Mutating a minibinder against CutA

The surface this binder covers on the divalent-cation tolerance protein CutA is built from two helices, the loop that follows the first of them, and the C-terminal tail. Isoleucines and a phenylalanine offer nonpolar surface there, among lysines, arginines and a glutamate. The binder is a helical miniprotein of 74 residues. Every structure and binding outcome here comes from computation rather than experiment.

Target sequence: MSEYIIVLCTTNSKDSAKQIAKILVSGRFAACVNLVDKIDSIYSWKGEIVEDSEVLMIIKTQKALFENLKNKIEEIHPYETPEIISFDISEGSKPYLDWISENTRF

Starting binder: DEEEREREKREAIEEAEEVMRLIKSGELSDEQKYKVIDEAAKRFDNEVRFVFFDEMFRRIDKWRRENGLSSSQR

This is the structural model for those sequences.
């Protein structure tokens, strides 16, 4: 069972993404956040296909911090119900995984 | 006003120093320590809050090194 996770979260602008990322890293809720600007989000809404432009945050942290990280994101995210999902890092180089531990709260 | 901003940053550094003394003097769990840090951080707005967190964790990391502790041994 992995102690480390990747969390995916989207937001409506690069400025919002940078703000969230800086708060998560500076508070050590996450070790690193990568930002992917200008993604297309395509989904069904009220029977129609909708396309939005968003920013994707790729967040690296420890599994034990997920609830704390989720709560922090919900406090500052512009959406009322932001997309916050995670999956385990099944394998990673030991120096990199150690770096995640050293730069998060646990 | 740049002088006011610099004064706020100095206050954040002083607050981190005071919080560090509190953490060292008590027998708080790691969770309780982080709650104290988070509550103290609320006194500052975004930019100054980053200064507070940076100083706080810099001091925690230094203290752990000086006492033979590390985050990997939590």
């Amino acid at each position: 069972m992995s102690e480390y996770i990747i969390v995916l979260c989207t937001t409506n602008s690069k400025d919002s993404a940078k703000q969230i990322a800086k708060i998560l890293v500076s508070g050590r809720f996450a070790a690193c956040v990568n930002l992917v600007d200008k993604i297309d989000s395509i989904y069904s809404w009220k029977g129609e296909i909708v396309e939005d432009s968003e920013v994707l945050m790729i967040i690296k942290t420890q599994k034990a911090l997920f609830e704390n990280l989720k709560n922090k994101i919900e406090e500052i995210h512009p959406y009322e119900t932001p997309e916050i999902i995670s999956f385990d890092i099944s394998e990673g180089s030991k120096p990199y995984l150690d770096w995640i531990s050293e730069n998060t709260r646990f | 006003d740049e002088e006011e901003r610099e004064r706020e940053k100095r206050e954040a550094i002083e607050e981190a120093e005071e919080v560090m003394r509190l953490i060292k003097s008590g027998e708080l769990s790691d969770e309780q320590k982080y709650k104290v840090i988070d509550e103290a951080a609320k006194r500052f707005d975004n930019e100054v809050r980053f200064v507070f967190f940076d100083e706080m964790f810099r001091r925690i990391d230094k203290w752990r090194r000086e006492n033979g502790l590390s985050s990997s041994q939590r």

In the starting model, the binder's second helix meets the target's tail, where Tyr34 lies against target Arg105 and Asp38 forms a salt bridge with it. Along the binder's third helix, Phe50 rests on target Lys22 and Ile23, Phe53 covers Ser26 and Gly27, Phe57 covers Gly27 and Arg28, and Asp61 pairs with Arg28. Each variant is made from, and compared with, the current lead, which at the outset is this design.

The sequence containing aspartate 38 to glutamate is predicted to bind the target much more loosely. Glutamate keeps the charge that pairs with target Arg105, yet the binder no longer finds a reliable placement. That suggests the salt bridge depends on reach as well as charge, with little room for an extra methylene.

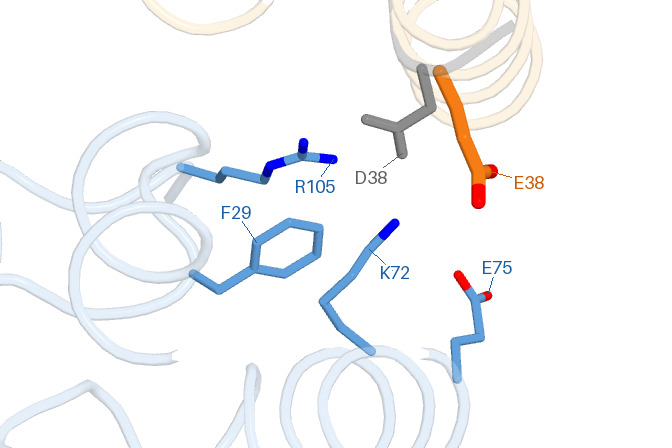
Aspartate 38 to glutamate, overlaid on the earlier pose, with the old side chain gray, the new one orange, and target Phe29, Lys72, Glu75 and Arg105 blue. Throughout, dashed lines are the polar contacts of just the one model drawn; some don't hold up in repeat predictions, and the text doesn't count them.

Introducing tyrosine 34 to serine, aspartate 38 to tryptophan and arginine 74 to tryptophan sharply decreases predicted affinity. The ring and the carboxylate that held target Arg105 both go, while binder Arg74 had no regular partner. Losing the hold on the tail is a likely cause, but there is no trustworthy complex to inspect and the mutations cannot be separated.

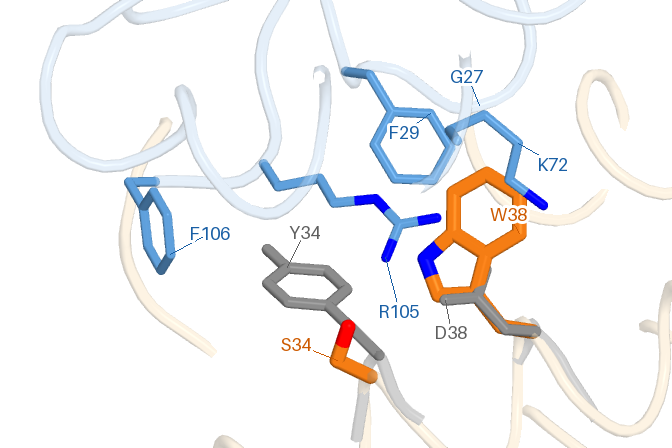
Aspartate 38 to tryptophan and tyrosine 34 to serine, overlaid on the earlier pose near target Phe29, Arg105 and Phe106.

Together, arginine 21 to alanine, tyrosine 34 to aspartate and aspartate 61 to glutamate render the binder far less sticky in the model. Binder Arg21, in the first helix, had no lasting contact. The other mutations strip the ring from target Arg105 and lengthen the acid paired with target Arg28, and either might explain why the docking becomes uncertain.

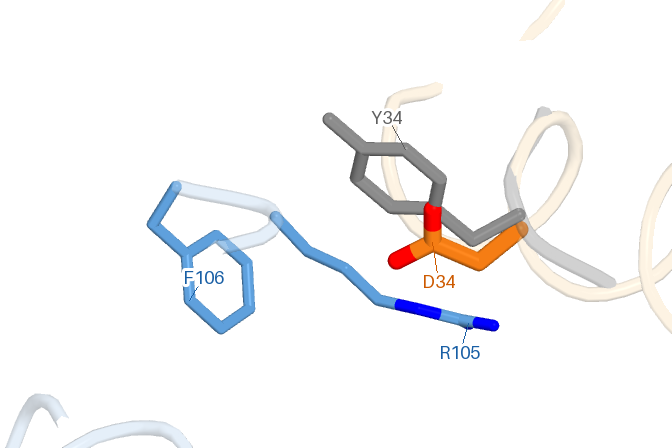
Tyrosine 34 to aspartate, overlaid on the earlier pose beside target Arg105 and Phe106.

With arginine 74 to lysine, the binder is predicted to bind less tightly. This is its C-terminal residue, which has no consistent contact in the current lead, and the charge is conserved. The variant still cannot be placed with confidence, a result the contacts do not explain.

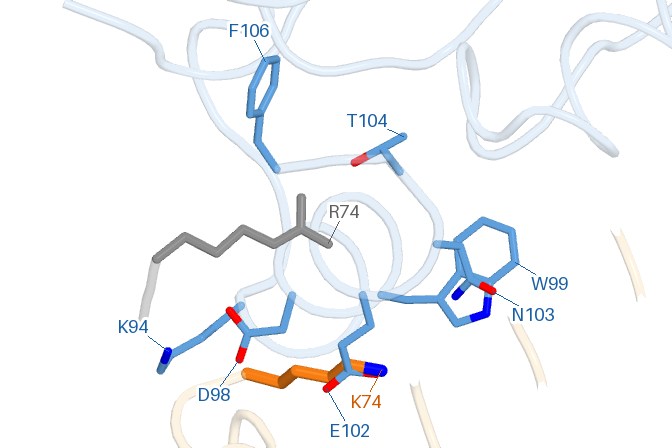
Arginine 74 to lysine, overlaid on the earlier pose with target Asp98, Trp99, Glu102 and Phe106.

The sequence containing arginine 74 to methionine binds more loosely in the calculation. Neither side chain settles against the target. Elsewhere, binder Arg49 comes close to target Lys72 and binder Arg64 to target Arg28, so repulsion may contribute, though the link to the mutation is unclear.

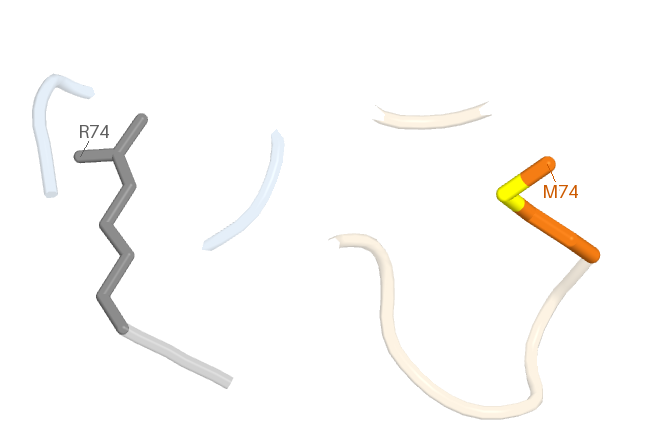
Arginine 74 to methionine, with the old binder overlaid on the new pose and no target residue near enough to draw.

Introducing serine 71 to tryptophan and arginine 74 to valine greatly decreases computed affinity. Ser71, in the binder's fourth helix, only grazed target Phe106, and the variant has no dependable pose. A bulky indole may fit poorly there, but replacing Arg74 has already proved costly by itself.

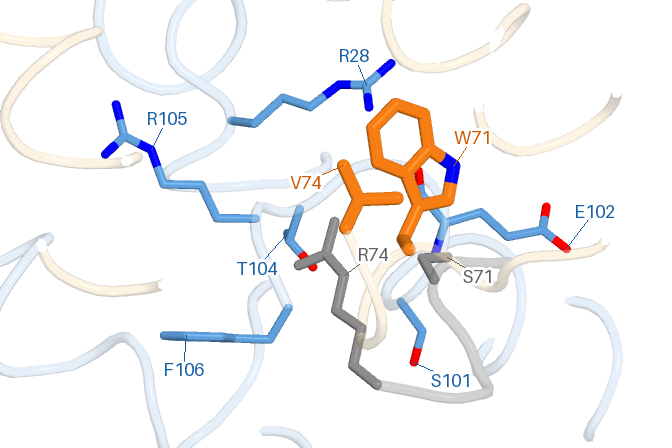
Serine 71 to tryptophan and arginine 74 to valine, overlaid on the earlier pose near target Arg28, Glu102, Arg105 and Phe106.

Phenylalanine 53 to tyrosine is predicted to render the binder far stickier. The ring still lies over target Ser26 and Gly27, where glycine's lack of a side chain lets a flat group approach the backbone. The new contacts arise elsewhere, as binder Asn46 settles against target Gln19, Ile23 and Ile76. The hydroxyl has no evident partner in this model, so it may act by subtly reseating the third helix. This variant becomes the current lead.

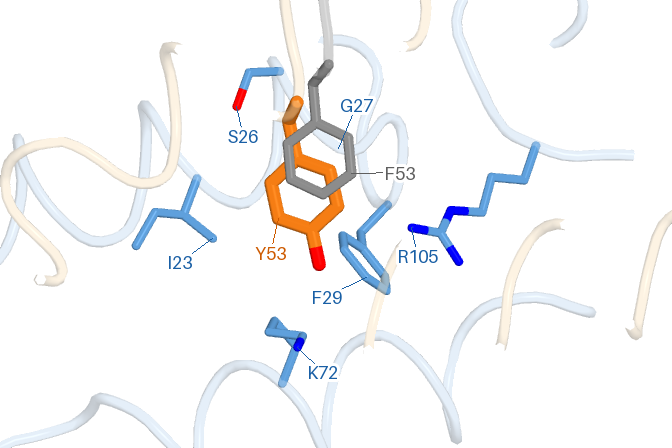
Phenylalanine 53 to tyrosine, with target Ser26, Gly27, Phe29 and Lys72.

With phenylalanine 50 to histidine, tyrosine 53 to glutamine and phenylalanine 57 to aspartate, the modelled binder holds much less tightly. These rings covered target Lys22, the stretch from Ser26 to Arg28, and Arg105. Making them all more polar probably sacrifices much of the buried nonpolar surface, and no convincing complex remains.

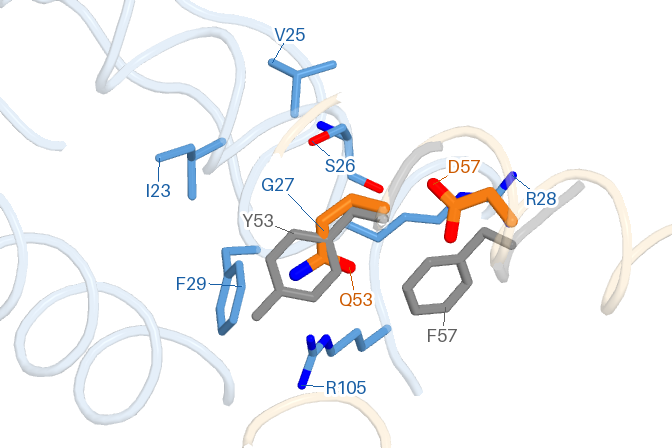
Tyrosine 53 to glutamine and phenylalanine 57 to aspartate, overlaid on the earlier pose at target Ser26, Gly27, Arg28 and Arg105.

The sequence containing tyrosine 34 to methionine is expected to bind much more loosely. The contacts alone would not tell you so. Methionine still touches target Arg105 and adds Phe106, binder Asp30 also reaches Phe106, and binder Tyr53 gains a hydrogen bond to target Lys72. Perhaps a rigid aromatic face suits the arginine better than a flexible thioether does.

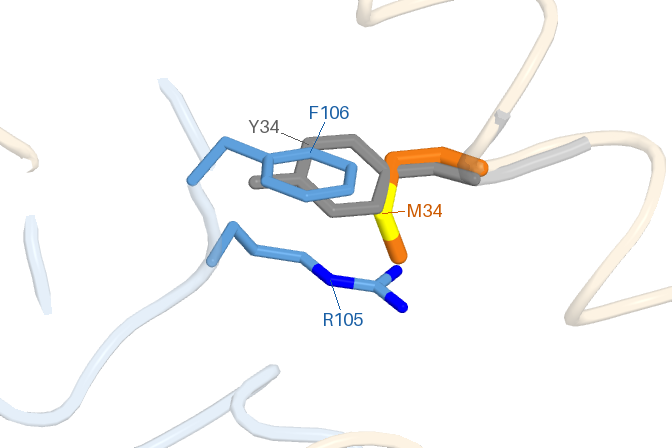
Tyrosine 34 to methionine, beside target Arg105 and Phe106.

Introducing glutamate 15 to leucine and asparagine 46 to leucine steeply decreases predicted affinity. Binder position 15 has no stable contact before or after, and Leu46 keeps target Gln19 and Ile23 but loses Ile76. The binder shifts, bringing its Lys33 and Ile37 onto target Phe106, while its Asp38 abandons target Arg105 for Lys72. That rearrangement may be the cost, though neither mutation can be singled out.

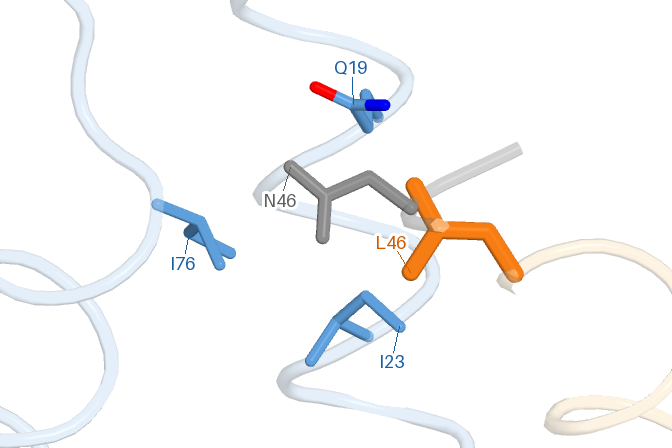
Asparagine 46 to leucine, with target Gln19, Ile23 and Ile76.

Combining asparagine 46 to leucine, phenylalanine 50 to valine and aspartate 54 to glutamate renders the binder stickier in the model. Here Leu46 retains target Gln19, Ile23 and Ile76, Val50 reaches target Ile23 as well as Lys22, and Glu54 only brushes target Ser26, as the aspartate did. Aliphatic side chains plausibly suit the isoleucine patch, but the same leucine has just fared badly in other company, so the credit belongs to the set. All three mutations pass into the current lead.

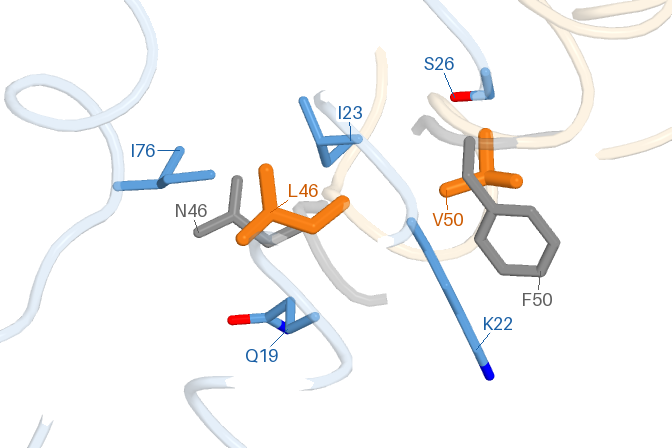
Asparagine 46 to leucine and phenylalanine 50 to valine, with target Gln19, Lys22, Ile23 and Ile76.

With aspartate 38 to valine, the binder is predicted to bind far less tightly. The salt bridge to target Arg105 disappears, and binder Tyr34 leaves that arginine too. Binder Val38, Tyr34 and Tyr53 gather on target Phe29 and binder Phe57 meets target Phe106, but this nonpolar contact apparently cannot replace the charge pair.

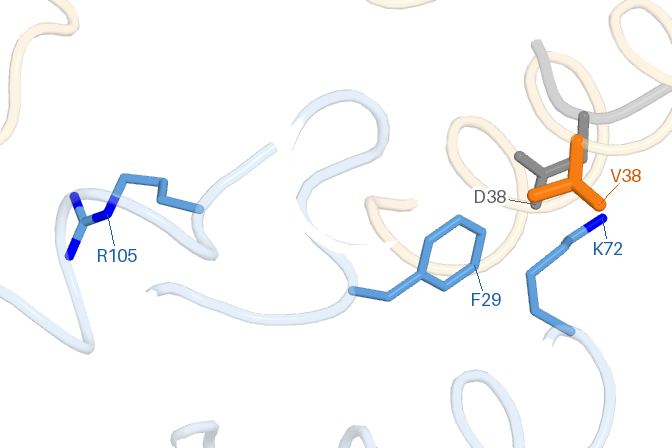
Aspartate 38 to valine, with target Phe29, Lys72 and Arg105.

The sequence containing valine 48 to isoleucine and arginine 49 to glutamine is computed to bind more tightly. Binder Arg49 lay against target Ile23 but put its positive charge near target Lys72, whereas neutral Gln49 hydrogen-bonds to that lysine. Binder Tyr53 now also bonds to Lys72 and touches target Phe29, and binder Lys42 meets target Glu75. Since position 48 has no persistent contact, relief of repulsion is the likelier explanation, although it is not tested alone. Both mutations join the current lead.

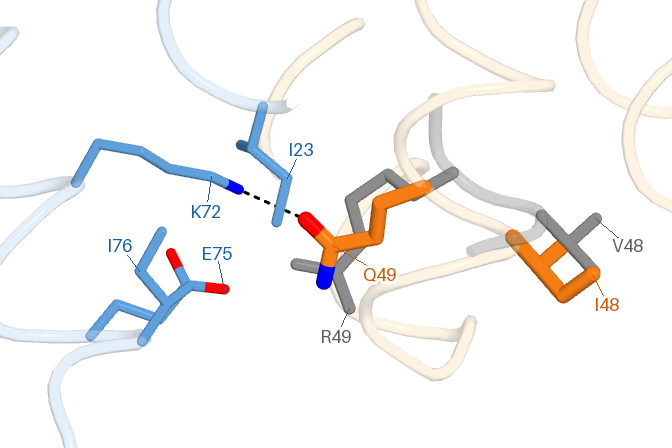
Arginine 49 to glutamine and valine 48 to isoleucine, with target Ile23, Lys72, Glu75 and Ile76.

Introducing leucine 46 to glutamine and aspartate 61 to leucine greatly decreases modelled affinity. One puts an amide where leucine met target Gln19, Ile23 and Ile76, and the other removes the salt bridge to target Arg28. Either loss could matter, and the pose is too uncertain to say more.

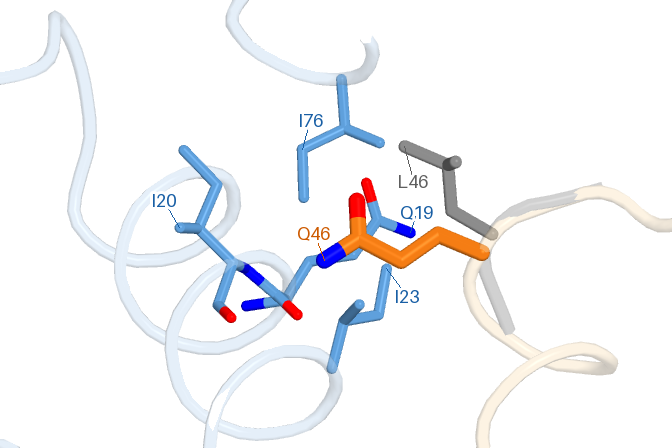
Leucine 46 to glutamine, overlaid on the earlier pose at target Gln19, Ile20, Ile23 and Ile76.

Together, leucine 46 to asparagine, tyrosine 53 to isoleucine and glutamate 54 to threonine are predicted to render the binder far less sticky. Asn46 keeps only target Ile23, and Ile53 keeps only target Ser26, giving up Gly27, Phe29 and the hydrogen bond to Lys72. Position 54 remains marginal. The binder shifts and its Asp30 reaches target Phe106, but the thinner packing along the third helix probably dominates.

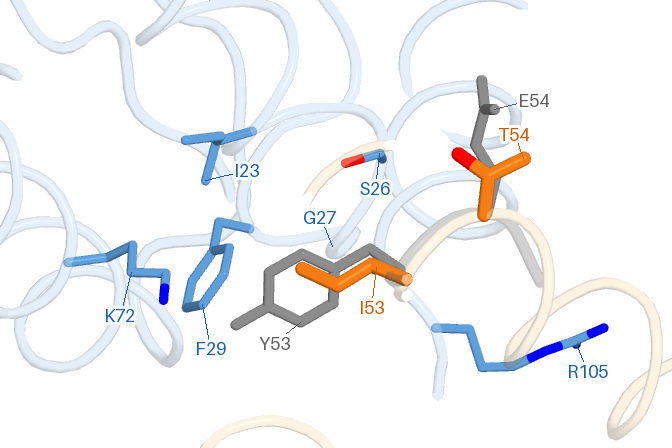
Tyrosine 53 to isoleucine and glutamate 54 to threonine, with target Ser26, Gly27, Phe29 and Lys72.

With alanine 41 to aspartate and lysine 42 to histidine, the binder appears in the model to bind less tightly. Asp41 turns a glancing contact with target Lys72 into a salt bridge but sits near the like charge of target Glu75, to which His42 now hydrogen-bonds. The binder also moves, with its Lys33 reaching target Phe106 and its Tyr34 reaching target Leu65 and Asn68. Binder Tyr34 and Asp38 both release target Arg105, and Tyr53 leaves target Phe29, losses that seem to outweigh the new polar pairs.

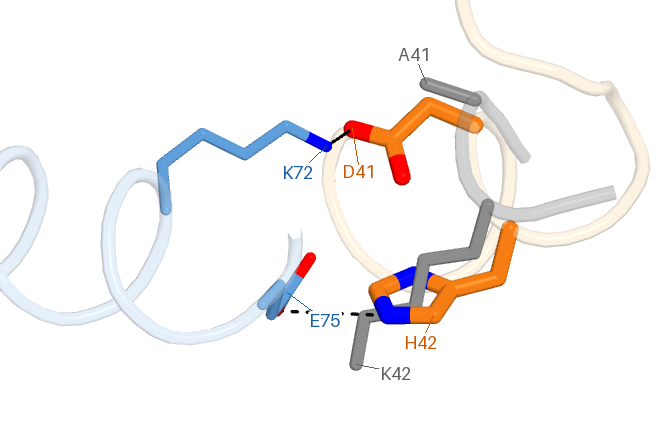
Lysine 42 to histidine and alanine 41 to aspartate, beside target Lys72 and Glu75.

The sequence containing valine 50 to glutamine is predicted to bind more loosely. Glutamine keeps target Lys22 but loses Ile23, and the binder slides. Its Asp30 and Lys33 meet target Phe106 and its Tyr34 bonds to the backbone of target Arg28, while Tyr34 and Asp38 both lose target Arg105. Valine may therefore help hold the whole interface in register.

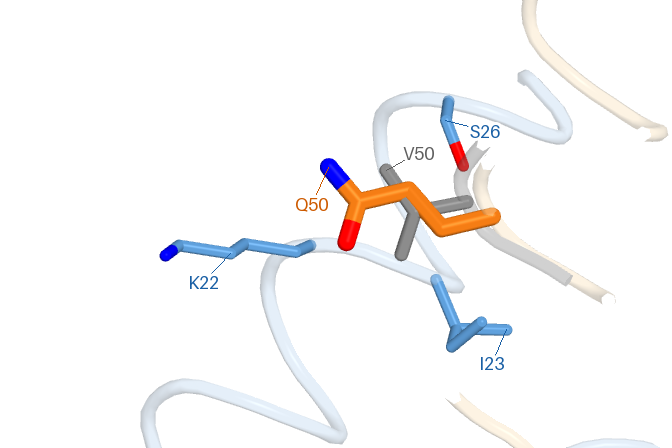
Valine 50 to glutamine, with target Lys22, Ile23 and Ser26.

The best design overall carries asparagine 46 to leucine, valine 48 to isoleucine, arginine 49 to glutamine, phenylalanine 50 to valine, phenylalanine 53 to tyrosine and aspartate 54 to glutamate, all in the third helix. Its interface is modelled with confidence, and it is predicted to bind far more tightly than the starting binder.

Final binder: DEEEREREKREAIEEAEEVMRLIKSGELSDEQKYKVIDEAAKRFDLEIQVVFYEEMFRRIDKWRRENGLSSSQR

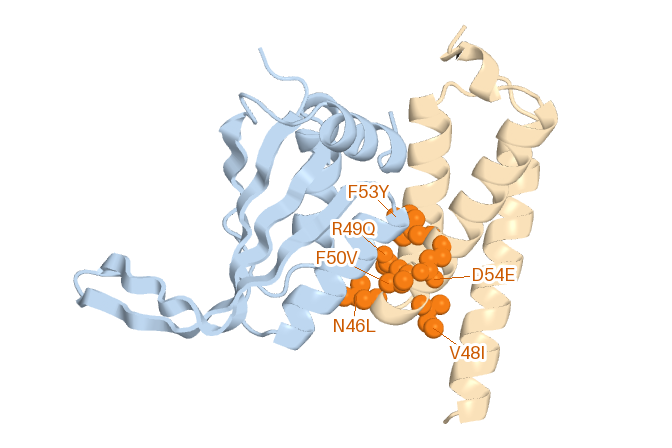
The whole final complex, with CutA pale blue, the binder pale orange and the side chains that differ from the start as orange spheres.

The predictions favor a binder with tyrosine at position 53, the one mutation shown to help by itself. In the final model it lies across target Ser26, Gly27 and Phe29 and hydrogen-bonds to Lys72. Around it they favor aliphatic side chains, Leu46 on target Ile23 and Ile76 and Val50 on target Lys22 and Ile23, along with a neutral hydrogen-bonding residue such as Gln49 facing target Lys72. The gains at these positions came from combined mutations. Binder Phe57 over target Gly27 and Arg28, and binder Asp61 paired with Arg28, look worth keeping, although neither was changed alone.

On the second helix, the predictions favor the aromatic Tyr34 and the short acid Asp38 holding target Arg105 together. They argue against lengthening or neutralizing that acid, making the third helix's nonpolar contacts polar, placing like charges near target Lys72 or Glu75 and, for reasons the contacts leave open, replacing binder Arg74. New contacts with target Phe106 are a poor goal, since every variant that gains them is predicted to bind more weakly than its parent.